# Reshaping a nanobody's interface with a HotDog ACOT-type protein

The target, a HotDog ACOT-type domain-containing protein from Alphaproteobacteria: MNTIPPTAESQFPFPNGRETRCLEMIFPEQANHYGTLFGGTALSLMGKAAFITASRAARHAVVMASSERIRFHTPVMVGQLADLVGRVDTVGKRSMTVHVSLVAETLASGERRLAAEGWFVLVAVNGQGRPVPVPAFQDIQHGTQQG

The starting nanobody: QVQLVESGGGLVQAGGSLRLSCAASGRVSSFNNMGWYRQAPGKQRELVAAINGDGSTKYGDFVKGRFTISRGNAKNTVYLQMNSLSVEDTAVYYCAAGHLLAPADELPYEDYYDYWGQGTQVTVSS

Structure prediction before any mutation:
């Protein structure tokens, strides 16, 4: 595997601007008595990752409109790392569908398993809550005409 | 990628009926807004019927009670029952869908529709 040489900016990378990574350590207050992460908390972490991903991609206010195909594949245990990746999967004129994966990692061994995933729809909105075109996508389309 | 596919168009005699269907596909295919628009040659696209996620509806003035919009149970399908068709109804009919629930007074505001179908031809012969 080739590694990318580090620079000061690469210490905190945002790959392609449409992907966000969130790391969460799972503590006992987030889990049931059997030491497994509450499904509701996992969903909340995924929703936050989706919101951040869409906000960064749009550089505009967004609201969550829906989620679909939420799957809980395996439990996440107290003491594991929840490694969440949000990525813009598809786009509409005013909306982004963000795929979020939650990978559970055992820090001592490095073992990783896909624990949950889902698709979240985020819509760019103005101050009145009305849908607007995503400005970053509008800039891309207008750049060639202005140049 | 979300796709909207219209069906049910075709040739019908004046006074007849057609039922249009539109189905959304893709990873996220449930929508809070769906609607039907039409465009005849040389004319601007105009609202036929719209339905919001809360069940509220709006119709274009030319419909005059002849058409009915309805949804399938899964929020990914919309139907248009068209009765008492006339030659003036000849057009390409387009399905549209959007994710956010629109206030009733903003139907059929097109900013709430994020995706559009390819259209289905309806031809009414005299």

The site on the target combines strand residues (V63, A65, E68, S95, T97, W119, V121 and V123) with loop residues, including R69, G92 to R94, R130 and P131. The binder meets it mainly through its CDR1 and CDR3 loops. Numbering is sequential along each chain and follows no antibody scheme. All structures and outcomes here are computed, and none has been checked by experiment.

## CDR3 beside target R130

What does Y109->R/D111->L do to the starting design?

Prediction: The variant is expected to bind far more weakly. Binder D111 originally forms a salt bridge with target R130 and a backbone hydrogen bond to R94, while binder Y109 grazes R130. The variant cannot be placed reliably, but removing an acid and adding a positive charge plausibly suits these arginines poorly.

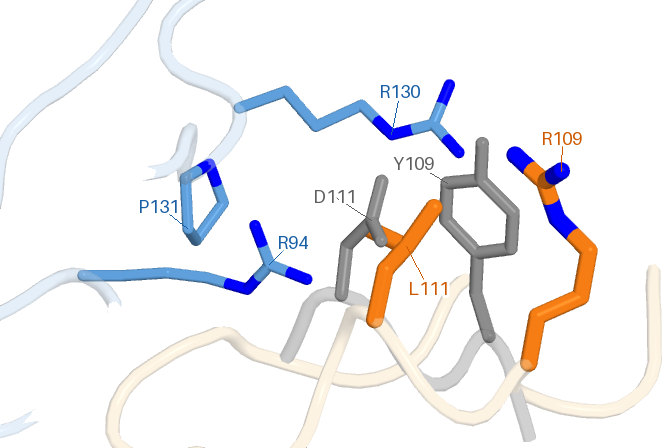
Y109->R/D111->L overlaid on the earlier pose, with old side chains gray, new ones orange and target R94, R130 and P131 blue. In every panel, a dashed line is a polar contact in that particular model; only those that persist from model to model count as bonds in the text.

## CDR1 near target R69, with CDR3 alongside

How does R27->M compare with the start?

Prediction: Computed binding is about the same, so the start remains the running best. Binder R27 makes a salt bridge with target D89, lies against W119 and hydrogen-bonds through its backbone to R69. M27 only brushes R69, which suggests that those contacts add little overall.

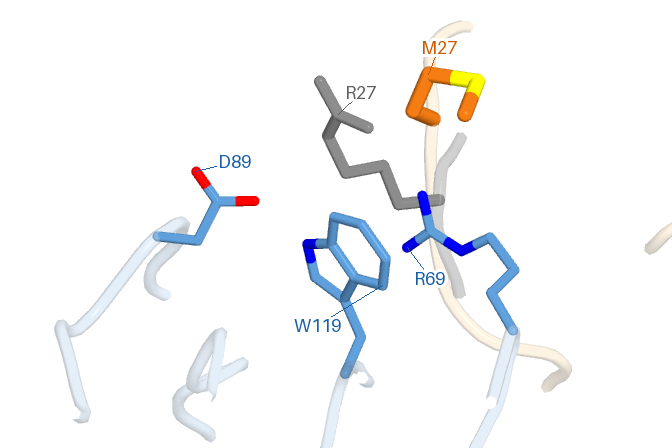
R27->M beside target R69, D89 and W119.

What follows from G26->N/H99->N?

Prediction: The calculation strongly disfavors the pair. Beforehand, binder G26 just reaches target R69, and binder H99 rests on target V121. The new contacts are uncertain, and neither replacement can be blamed alone.

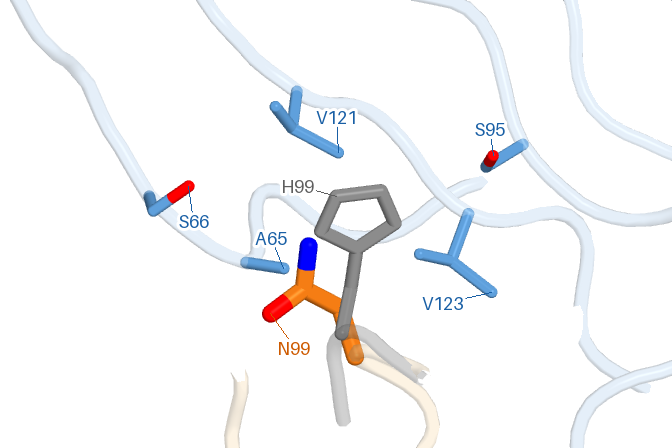
H99->N overlaid on the earlier pose, near target A65, S95, V121 and V123.

How does R27->W/D114->E fare?

Prediction: This variant is predicted to bind more tightly and becomes the running best. Binder W27 leans on target R69, giving up the salt bridge with D89. Like the aspartate before it, binder E114 touches target G92 and hydrogen-bonds to S95 and the backbone of K93 and R94, but its longer side chain also lies against K93 and R94.

Elsewhere, binder S29 and H99 gain close contact with target E68 and V123 respectively, while binder Y115 leaves target G92. The snugger fit at 114 may explain the gain, though this trial cannot separate the two replacements.

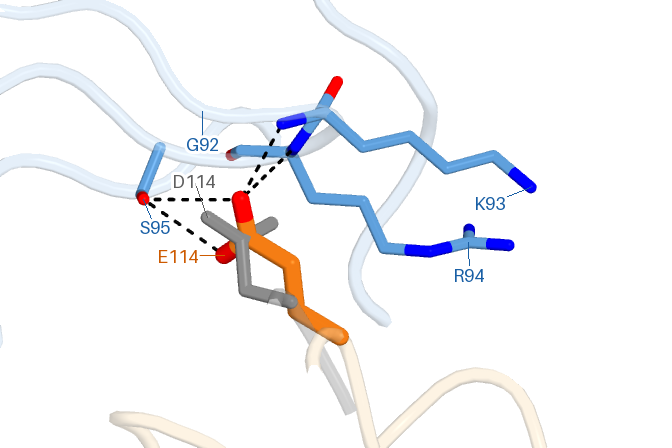
D114->E beside target G92, K93, R94 and S95.

## The patch around target V63 and V123

What happens with L100->F?

Prediction: A large loss is predicted. Binder L100 nestles among target V63, A65, V123 and P131, and the phenylalanine variant has no dependable modelled position. Both side chains are hydrophobic, so the ring's size or shape is the likely problem.

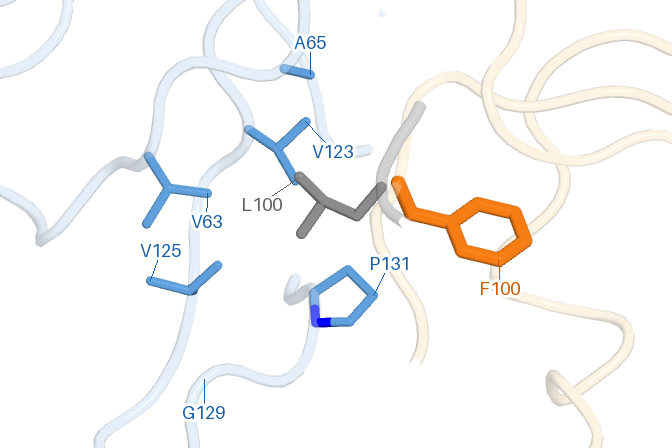
L100->F among target V63, A65, V123 and P131.

And with N32->I/L100->Y?

Prediction: Modelled binding is much weaker than for the running best. Binder N32 hydrogen-bonds to the backbone of target A65, which an isoleucine side chain cannot do, and tyrosine brings a bulky, polar-tipped ring to leucine's nonpolar patch. Either could matter, as the new arrangement is unresolved.

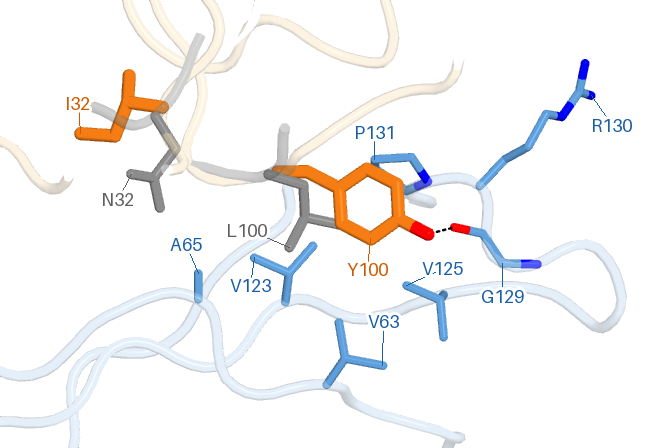
N32->I/L100->Y with target V63, A65, V123 and P131.

## The target's basic loops and neighboring strands

What is the effect of E114->Q?

Prediction: It is strongly disfavored by the calculation. Binder E114 hydrogen-bonds to target K93, R94 and S95, whereas the glutamine variant yields no trustworthy complex. Glutamine is nearly the same size but neutral, so this loop probably needs a carboxylate, which suits backbone NH groups and nearby positive charges.

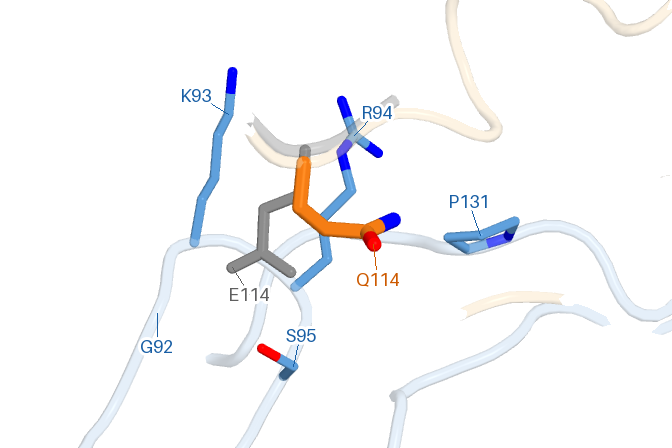
E114->Q overlaid on the earlier pose, by target G92, K93, R94 and S95.

Where does S29->N/Y109->L stand?

Prediction: Expected binding is essentially unchanged, and the pair is not carried forward. Binder N29 keeps serine's contact with target E68 and also reaches V121. Binder L109 lies against target R130 as tyrosine does in the running best, suggesting that a ring is optional there.

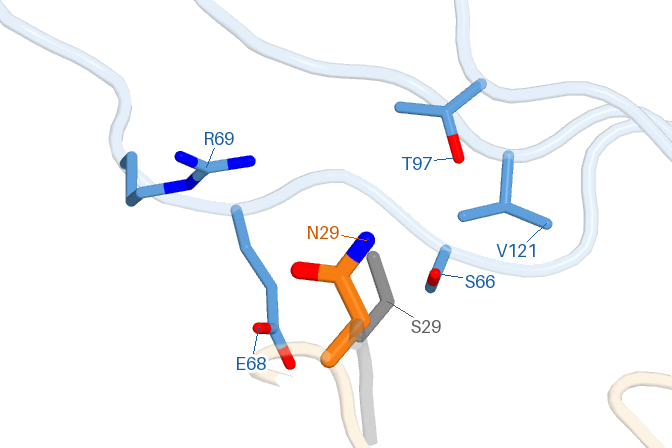
S29->N near target E68, T97 and V121.

What does Y112->A do?

Prediction: The variant is predicted to bind far more weakly. Binder Y112 lies across target R130 and P131. No reliable placement emerges with alanine, whose methyl group is presumably too small to cover that surface.

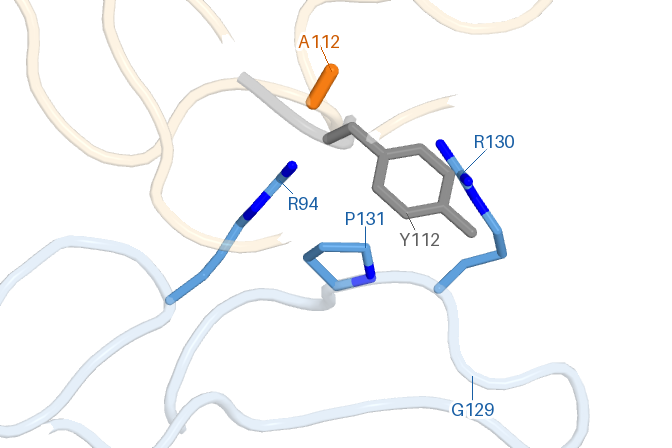
Y112->A beside target R94, G129, R130 and P131.

How does E114->W compare with the running best?

Prediction: It brings a large predicted loss. The variant's contacts are unknown, but a bulky, neutral indole is unlikely to reproduce the hydrogen bonds from binder E114 to target K93, R94 and S95.

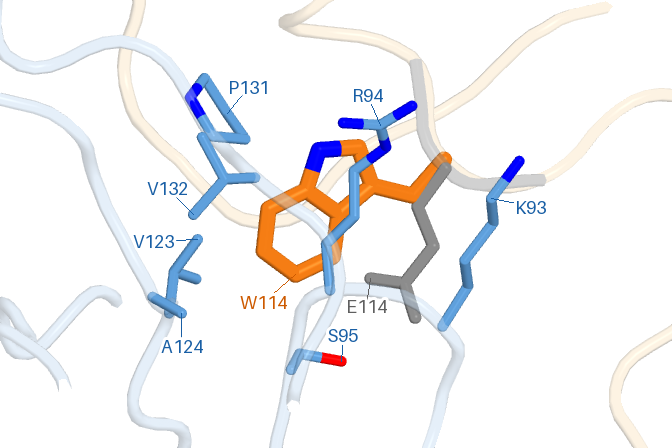
E114->W overlaid on the earlier pose, near target K93, R94, S95 and P131.

What comes of Y109->F/Y112->R?

Prediction: The calculation heavily disfavors it and leaves its position unsettled. Both binder tyrosines contact target R130, and Y112 also meets P131. Repulsion between the new arginine and R130 is plausible, although a contribution from F109 cannot be excluded.

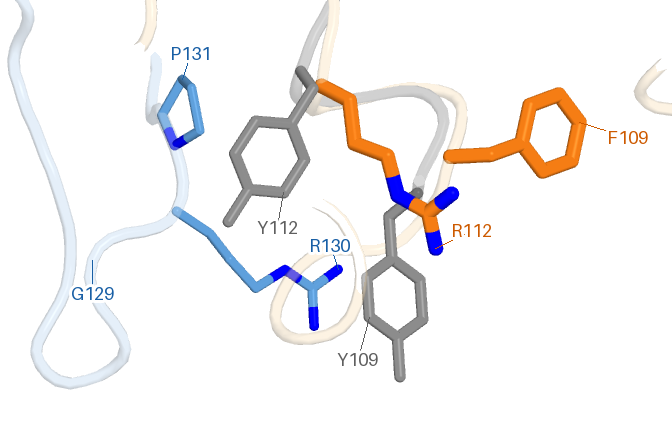
Y109->F/Y112->R overlaid on the earlier pose, by target G129, R130 and P131.

What about H99->I?

Prediction: Much weaker binding is expected. Binder H99 sits against target V121 and V123, yet isoleucine gives no convincing fit beside these valines. Hydrophobicity alone seems insufficient, and histidine's flat ring or its polarity may matter.

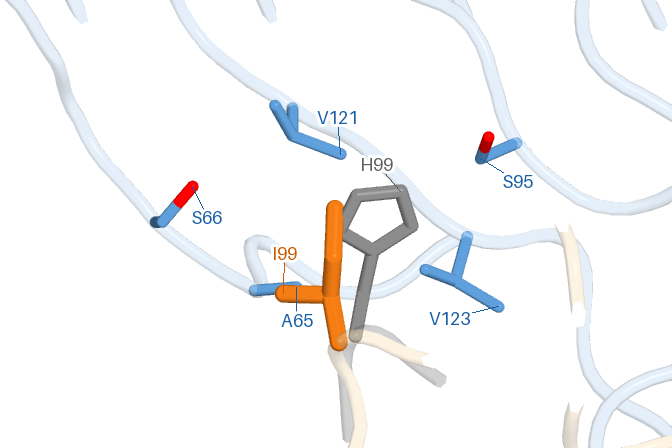
H99->I near target A65, S95, V121 and V123.

How does D111->W/E114->N turn out?

Prediction: The predicted loss is large. Binder D111 forms a salt bridge with target R130, and binder E114 engages target K93 to S95. The variant's geometry is uncertain, but losing both acids probably weakens attraction to these basic loops.

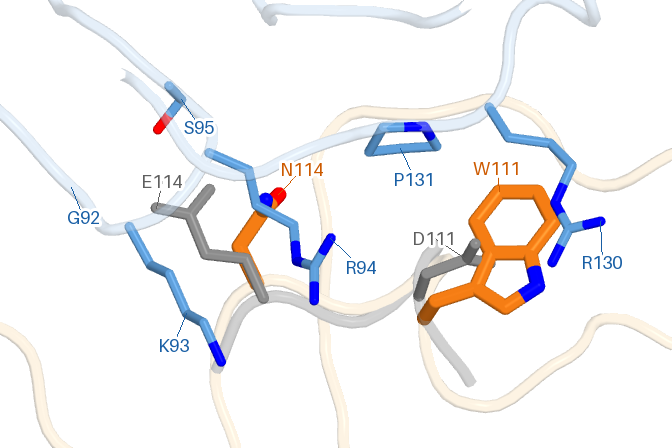
D111->W/E114->N overlaid on the earlier pose, with target K93, R94, S95 and R130.

## CDR3 over target V121 and V123

What happens with L100->W?

Prediction: The variant is strongly disfavored by the calculation. Leucine's contacts with target V63, A65, V123 and P131 give way to an ill-defined complex. Together with the phenylalanine and tyrosine trials, this suggests that the patch has no room for an aromatic side chain at binder position 100.

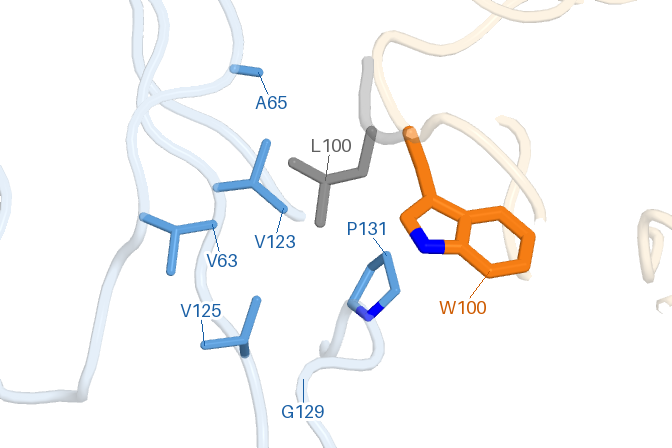
L100->W among target V63, A65, V123 and P131.

What is the effect of H99->Y?

Prediction: A gain is predicted, and Y99 joins W27 and E114 in the running best. Binder Y99 keeps histidine's contact with target V121 and trades V123 for S95. Since the isoleucine variant and the asparagine-containing pair both fare poorly, a flat ring appears to suit this position, and tyrosine's larger one may cover the strands better.

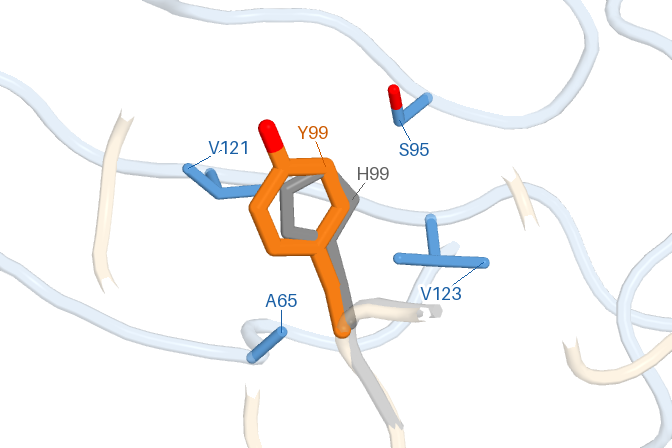
H99->Y beside target A65, S95, V121 and V123.

## CDR1 around target E68 and W119

How does W27->R fare?

Prediction: Modelled binding stays about level, and the running best keeps W27. That tryptophan touches target R69 and W119, whereas arginine puts a like charge near R69. New salt bridges, from binder E106 to target R130 and binder D111 to target R94, may compensate. This indifference points to D114->E as the likelier source of the earlier paired gain.

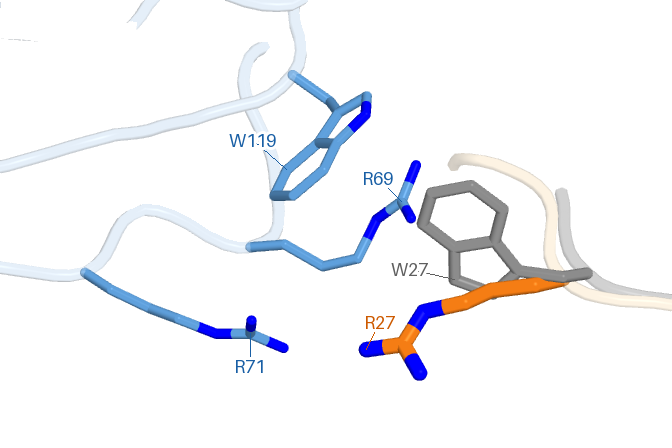
W27->R near target R69, R71 and W119.

What does S29->F do?

Prediction: It is favored by the calculation and is kept. Binder S29 touches only target E68, while F29 spreads across E68, T97, W119 and V121, probably burying nonpolar surface that serine and asparagine leave exposed. Meanwhile, binder E106 replaces D111 as the salt-bridge partner of target R130, and binder E114 adds a hydrogen bond to the backbone of target S95.

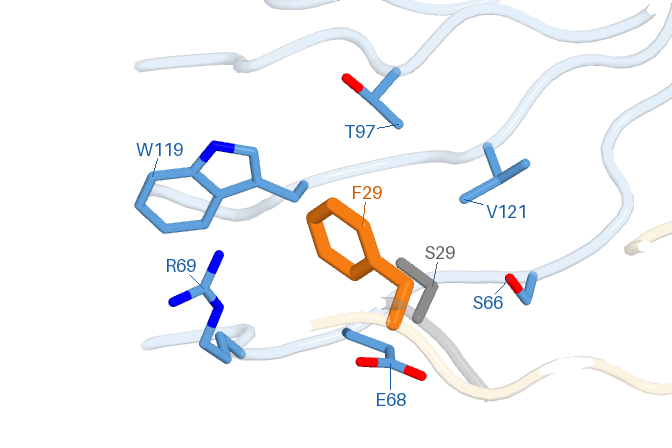
S29->F with target E68, T97, W119 and V121.

## The whole interface

The best design overall carries R27->W/S29->F/H99->Y/D114->E: QVQLVESGGGLVQAGGSLRLSCAASGWVFSFNNMGWYRQAPGKQRELVAAINGDGSTKYGDFVKGRFTISRGNAKNTVYLQMNSLSVEDTAVYYCAAGYLLAPADELPYEDYYEYWGQGTQVTVSS

It is predicted to bind far more tightly than the start, and its interface is modelled with confidence.

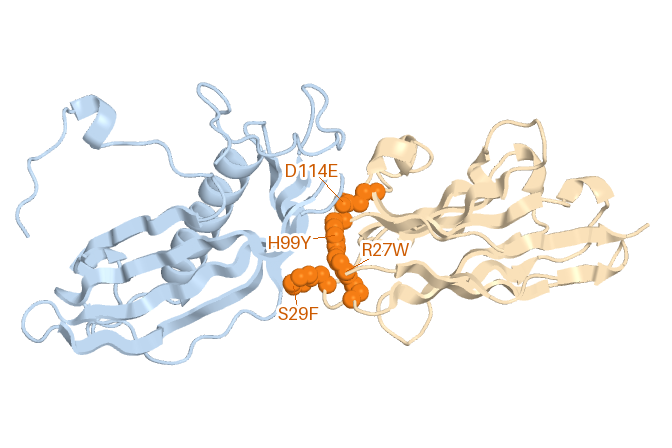
The final complex, with the target pale blue, the binder pale orange and side chains that differ from the start as orange spheres.

Over the target's strands, the predictions favor aromatic rings at binder positions 29 and 99, and leucine at 100 among target V63, A65, V123 and P131. At the loops, they favor an acid at binder position 114, probably best as glutamate, to engage target K93 to S95, and tyrosine at 112 against target R130 and P131. Binder S30 and K75 add polar contacts with target E68, and binder E106 pairs with target R130, though no trial varies these three.

Binder position 27 looks tolerant, and 109 accepts leucine in one paired trial. The predictions argue against aromatic bulk at 100, isoleucine at 99, a neutral side chain at 114 and loss of the ring at 112. More tentatively, since the evidence comes from paired replacements, they also disfavor added positive charge near target R130.